# Shaping a minibinder against a UPF0102 protein

The target is the UPF0102 protein DEO39_01935 from a Clostridiales bacterium. Its binding site combines a helical surface with neighboring strands, and a 72-residue minibinder faces it with three strands of its own.

Target sequence: MTRNQDIGKHSEEYVAQYLERRGARILARNYSVHNVGEIDIICVYKEKILVIEVKSRDFRTRYGTPEESVTKSKQQKIMRTMLDYCRENDIRLECVSYYVAGVIHDEAGRILNVQFTSFI

Starting binder: RRPRPVDRAQAERLARRVAARVRARFPPGARVKGLLWELDVDGRAVYVLLLLIRTGRELSNTAFLLSADMLQ

All structures here are models, and the binding effects estimated from them have not been tested experimentally. Each trial changes the current lead, meaning the best binder so far.

## The first and third strands

Problem 1. What do p.Val41Ser in the first strand and p.Leu59Ile and p.Leu65Tyr in the third do together?

Solution. They are predicted to impair binding severely. In the lead, Val41 rests against target Arg80, Leu59 meets target Ser118, and Leu65 grazes target Leu93. The variant cannot be placed reliably, and no single change can be blamed.

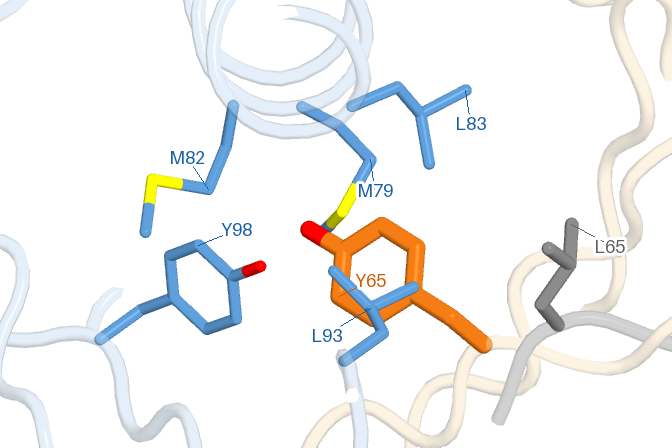
The p.Leu65Tyr change is overlaid on the earlier pose, with the old side chain gray, the new one orange, and target residues including Leu83 and Leu93 blue. The close-ups each come from a single predicted structure, whose polar contacts are dashed; the text counts only contacts that most of the models share.

Problem 2. How does p.Asn61Phe fare in the third strand?

Solution. Predicted binding is much weaker. Asn61 lies against target Ser97 and Tyr98 and hydrogen-bonds with both, whereas the variant has no dependable pose. Phenylalanine cannot supply the side-chain bond to the Tyr98 backbone, which may explain the loss.

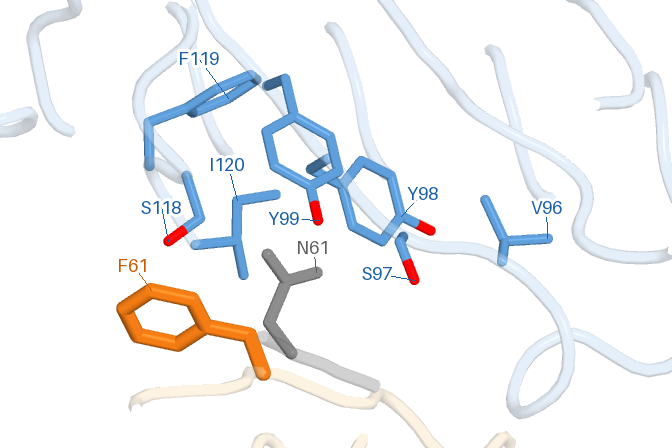
Here p.Asn61Phe appears beside target Ser97, Tyr98 and Ser118.

Problem 3. What about p.Val41Gln alone?

Solution. It is predicted to impair binding sharply. Valine's contact with target Arg80 gives way to an uncertain placement of the whole binder. A compact nonpolar group may suit arginine's hydrocarbon stem better than a long amide does.

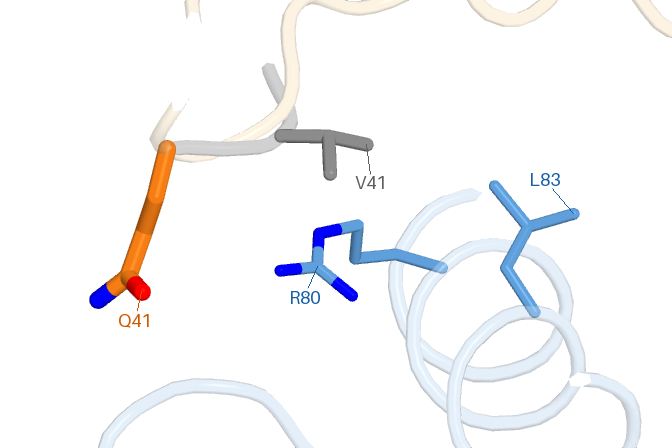
An overlay on the earlier pose shows p.Val41Gln with target Arg80 and Leu83.

Problem 4. What follows from p.Thr62Val in the third strand?

Solution. Predicted binding is about the same, so the lead stays. Threonine's hydrogen bond to the backbone of target Glu94 is replaced by packing from the similarly shaped valine, suggesting that this bond is dispensable.

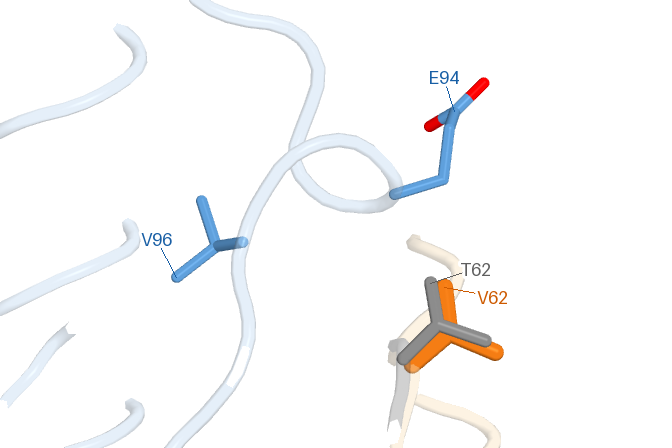
Target Glu94 and Val96 accompany p.Thr62Val.

Problem 5. And p.Phe64Tyr, farther along that strand?

Solution. It leaves predicted binding essentially unchanged and is not kept. Either ring lies against target Glu94, so the added hydroxyl seems to contribute little.

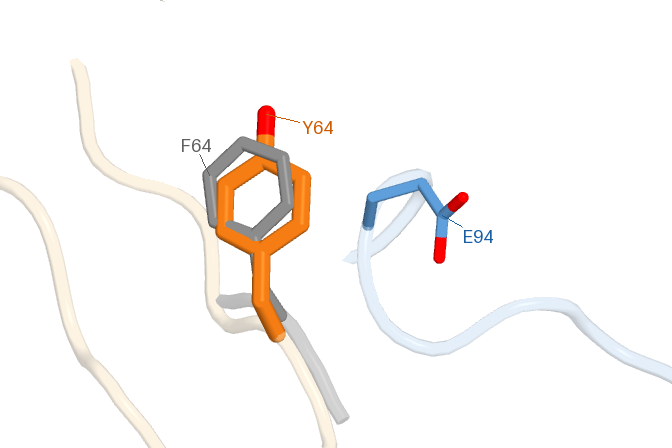
The p.Phe64Tyr change is drawn with target Glu94.

## The helix-facing surface and adjoining loop

Problem 6. What happens when p.Leu39Tyr in the first strand joins p.Ala63Met and p.Leu65Phe in the third?

Solution. The set is predicted to impair binding greatly. In the lead, Leu39 nestles among target Gln76, Met79, Arg80 and Leu83, while Ala63 and, marginally, Leu65 meet target Leu93. Three larger side chains may crowd this surface, but there is no reliable pose to check.

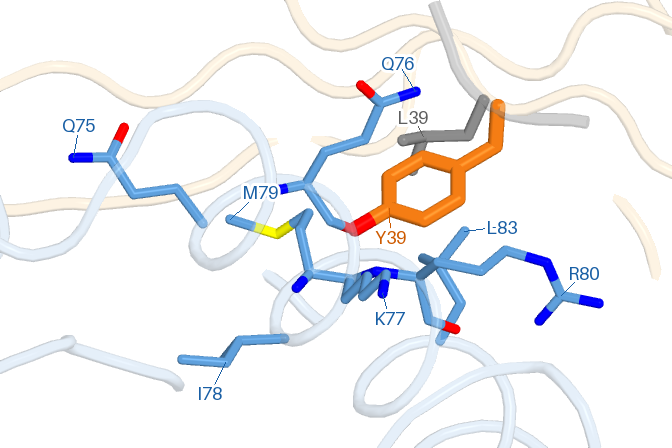
Overlaid on the earlier pose, p.Leu39Tyr appears among target Gln76, Met79, Arg80 and Leu83.

Problem 7. How do p.Val48Thr and p.Leu52Ala in the second strand combine with p.Ala63Ile?

Solution. Modelled binding falls steeply, leaving no trustworthy pose. Val48 normally touches target Met79, Leu83 and Leu93, and Leu52 touches target Ile120. Added polarity at binder position 48, lost reach at 52 or extra bulk at 63 could each contribute.

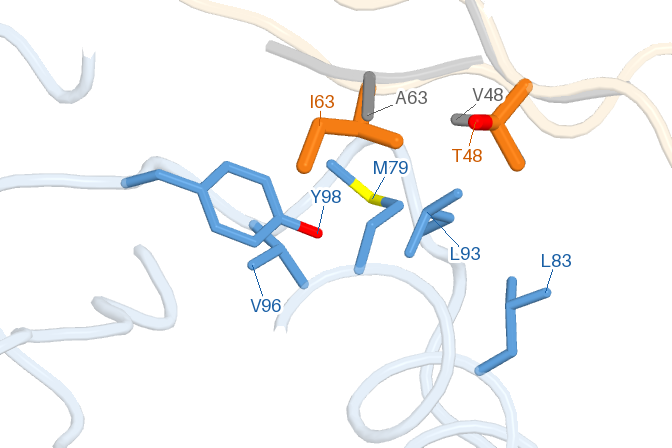
Both p.Ala63Ile and p.Val48Thr are laid onto the earlier pose near target Met79, Leu83 and Leu93.

Problem 8. What does p.Asp42Tyr do in the loop after the first strand?

Solution. It is predicted to impair binding heavily. Asp42 only brushes target Arg80, yet the tyrosine variant has no convincing placement. The contacts do not explain this result.

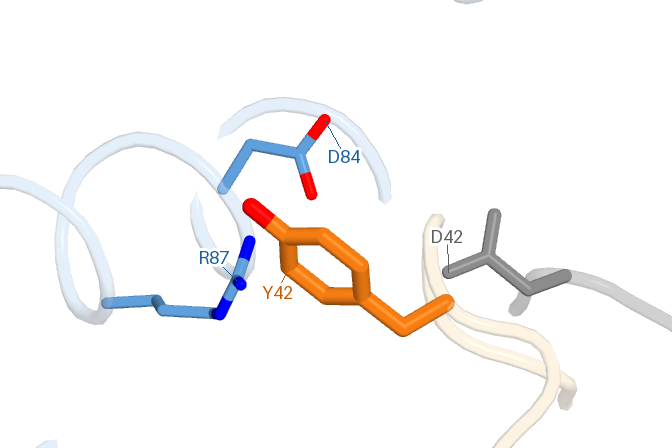
The earlier pose carries an overlay of p.Asp42Tyr near target Asp84 and Arg87.

Problem 9. What comes of combining p.Leu39Glu, p.Val41Ile and p.Leu65Phe?

Solution. A large loss of binding is predicted, and the new contacts are uncertain. Putting a charge where Leu39 meets target Met79 and Leu83 is plausibly costly, though the other two changes may share responsibility.

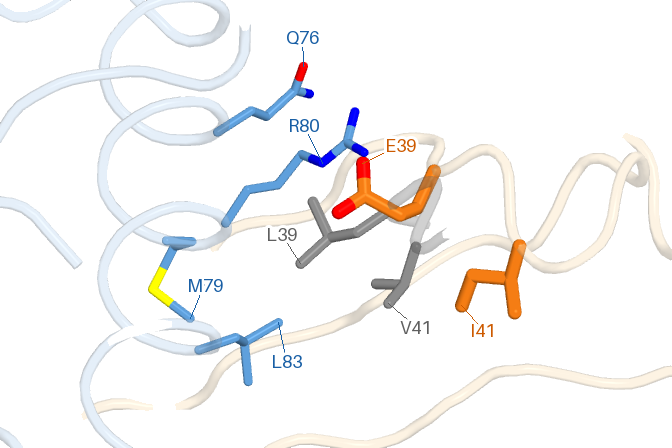
This view shows p.Leu39Glu and p.Val41Ile with target Gln76, Met79, Arg80 and Leu83.

## The third strand and the loop

Problem 10. How does the lead respond to p.Phe64Met?

Solution. The change is predicted to impair binding. Methionine gives up the ring's contact with target Glu94 and only skims target Leu93, while binder Leu39 and Val48 lose target Leu83. Since tyrosine is tolerated, an aromatic ring appears useful here.

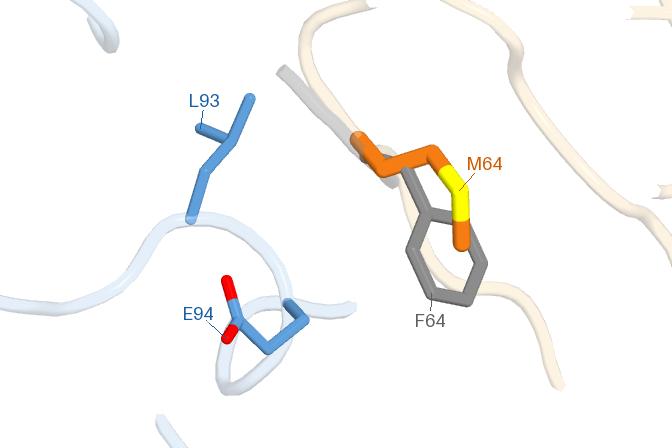
Target Leu93 and Glu94 are shown with p.Phe64Met.

Problem 11. What about its neighbor, with p.Ala63Gln?

Solution. Predicted binding weakens. Glutamine keeps alanine's contacts with target Leu93 and Glu94 and adds hydrogen bonds to target Val96 and Tyr98. However, binder Val48 loses target Leu83, and binder Leu50 loses Tyr98. The new bonds may not repay the disturbed packing.

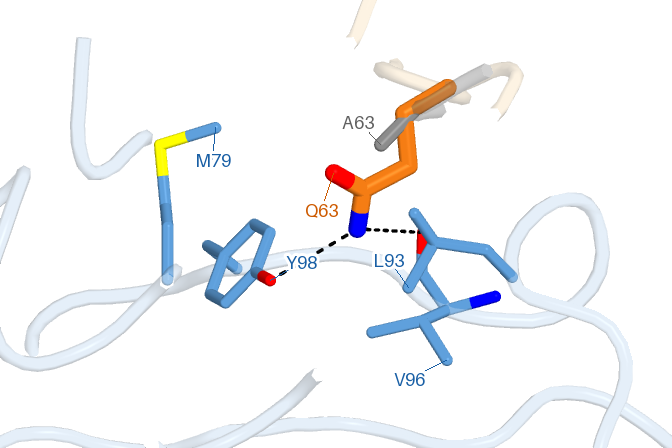
The p.Ala63Gln change appears among target Leu93, Val96 and Tyr98.

Problem 12. Back in the loop, what does p.Asp42Pro do?

Solution. Proline is predicted to impair binding. Aspartate's faint contact with target Arg80 disappears, as does binder Val41's packing there, amid other gains and losses. Proline's restricted backbone may reshape the loop.

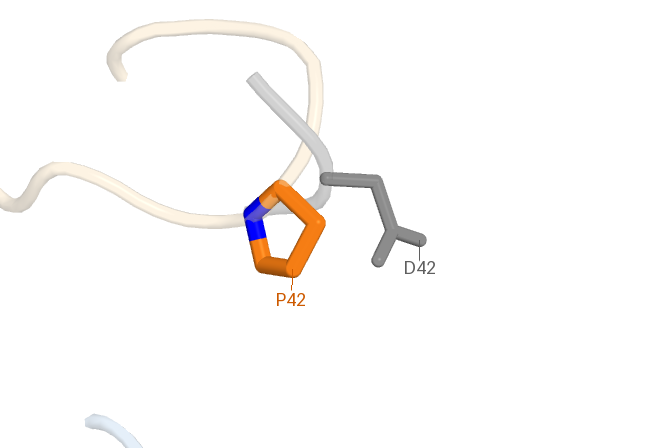
The p.Asp42Pro change is shown with no target residue near enough to draw.

## Across the three strands

Problem 13. With the starting binder still the current lead, what does p.Trp37Phe do in the first strand?

Solution. It is predicted to improve binding greatly and is carried forward. Tryptophan touches target Lys72, Gln75 and Gln76; phenylalanine keeps both glutamines and trades Lys72 for Met79. Binder Leu50 also gains target Phe119. The smaller ring may settle more closely against the nonpolar methionine.

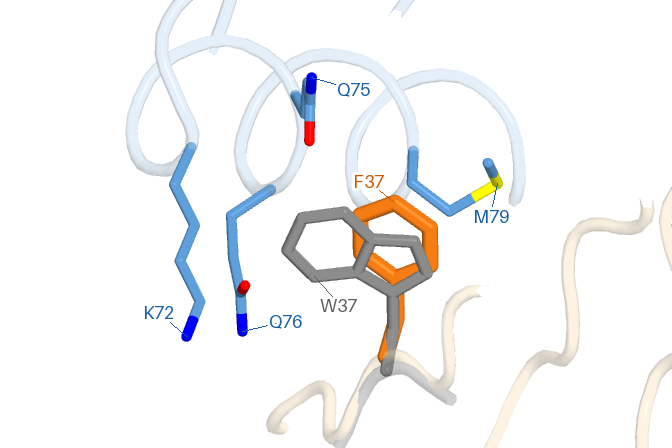
Here p.Trp37Phe is drawn with target Lys72, Gln75, Gln76 and Met79.

Problem 14. How does p.Thr62Lys affect this lead?

Solution. Predicted binding holds about level, and threonine stays. Lysine loses the hydrogen bond to target Glu94 and scarcely reaches target Val96, again suggesting a tolerant position.

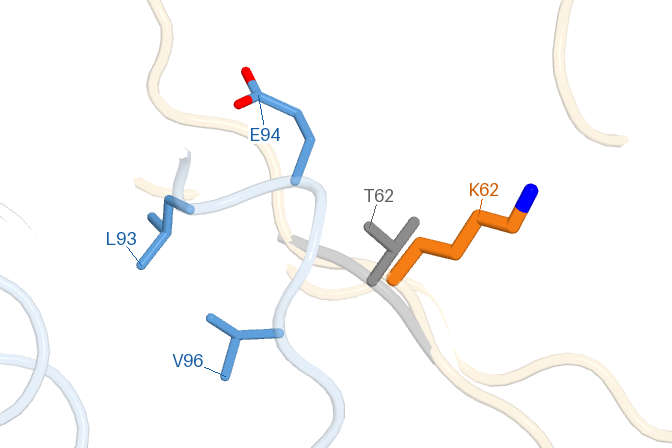
Target Leu93, Glu94 and Val96 appear beside p.Thr62Lys.

Problem 15. What does p.Val41Gln do with binder Phe37 in place?

Solution. Once more, it is predicted to impair binding severely. Replacing the valine that rests on target Arg80 leaves no credible pose, so the preference seems to hold with either ring at binder position 37.

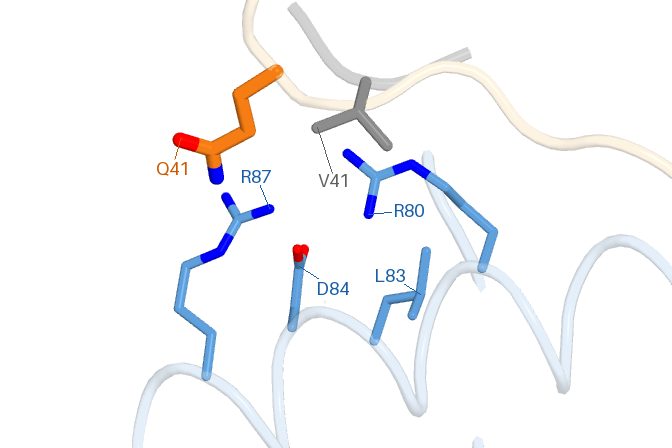
Superimposed on the earlier pose, p.Val41Gln lies near target Arg80, Leu83, Asp84 and Arg87.

Problem 16. What follows from p.Leu50Phe in the second strand?

Solution. Binding is predicted to improve, making this the current lead. Leucine touches target Met79, Tyr98 and Phe119, whereas phenylalanine touches Tyr98, Phe119 and Ile120, and binder Ala63 picks up Met79. A broader ring probably suits this aromatic, nonpolar patch.

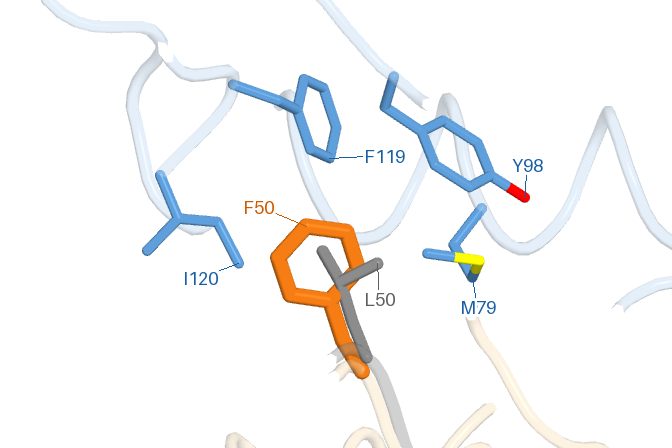
The p.Leu50Phe change sits among target Met79, Tyr98, Phe119 and Ile120.

Problem 17. What do p.Leu35Asn in the first strand and p.Thr62Val and p.Leu65Glu in the third do together?

Solution. They are predicted to improve binding, and all are kept. Asn35 gives up leucine's contact with target Ile120 and just grazes target Lys72. Val62 again swaps a hydrogen bond for packing at target Glu94. Where Leu65 only brushes target Leu83 and Leu93, Glu65 forms a salt bridge with target Arg87. That charge pair may help, but no trial isolates it.

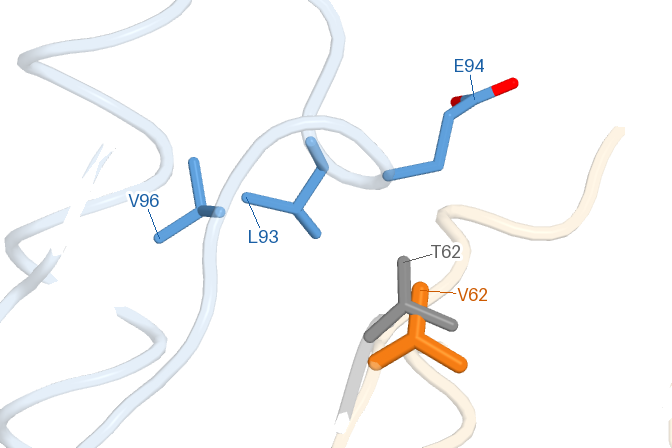
The p.Thr62Val change is shown with target Leu93, Glu94 and Val96.

## The whole interface

The best design overall carries p.Leu35Asn, p.Trp37Phe, p.Leu50Phe, p.Thr62Val and p.Leu65Glu, and is predicted to bind far better than the start.

Final binder: RRPRPVDRAQAERLARRVAARVRARFPPGARVKGNLFELDVDGRAVYVLFLLIRTGRELSNVAFELSADMLQ

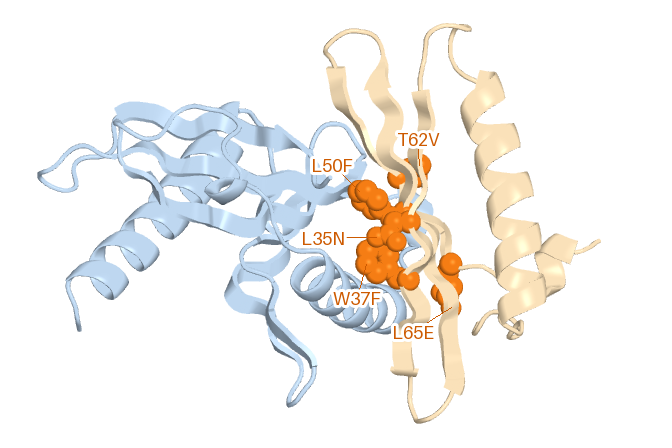
The final complex shows the target in pale blue and the binder in pale orange, with side chains that differ from the start as orange spheres.

What does this target want? The predictions favor phenylalanine at binder position 37, against target Gln75, Gln76 and Met79, and at 50, against target Met79, Tyr98 and Phe119. They favor keeping binder Val41 on target Arg80 and Asp42 in the loop. Nonpolar Leu39, Val48 and Leu52 also line the binder's interface, though they are changed only in combinations.

Along the binder's third strand, the models prefer a hydrogen-bonding Asn61, a small Ala63 and an aromatic ring at 64. Position 62 is permissive, and an acid at 65 may help by pairing with target Arg87. The predictions argue against glutamine at binder positions 41 or 63, tyrosine or proline at 42, phenylalanine at 61 and methionine at 64.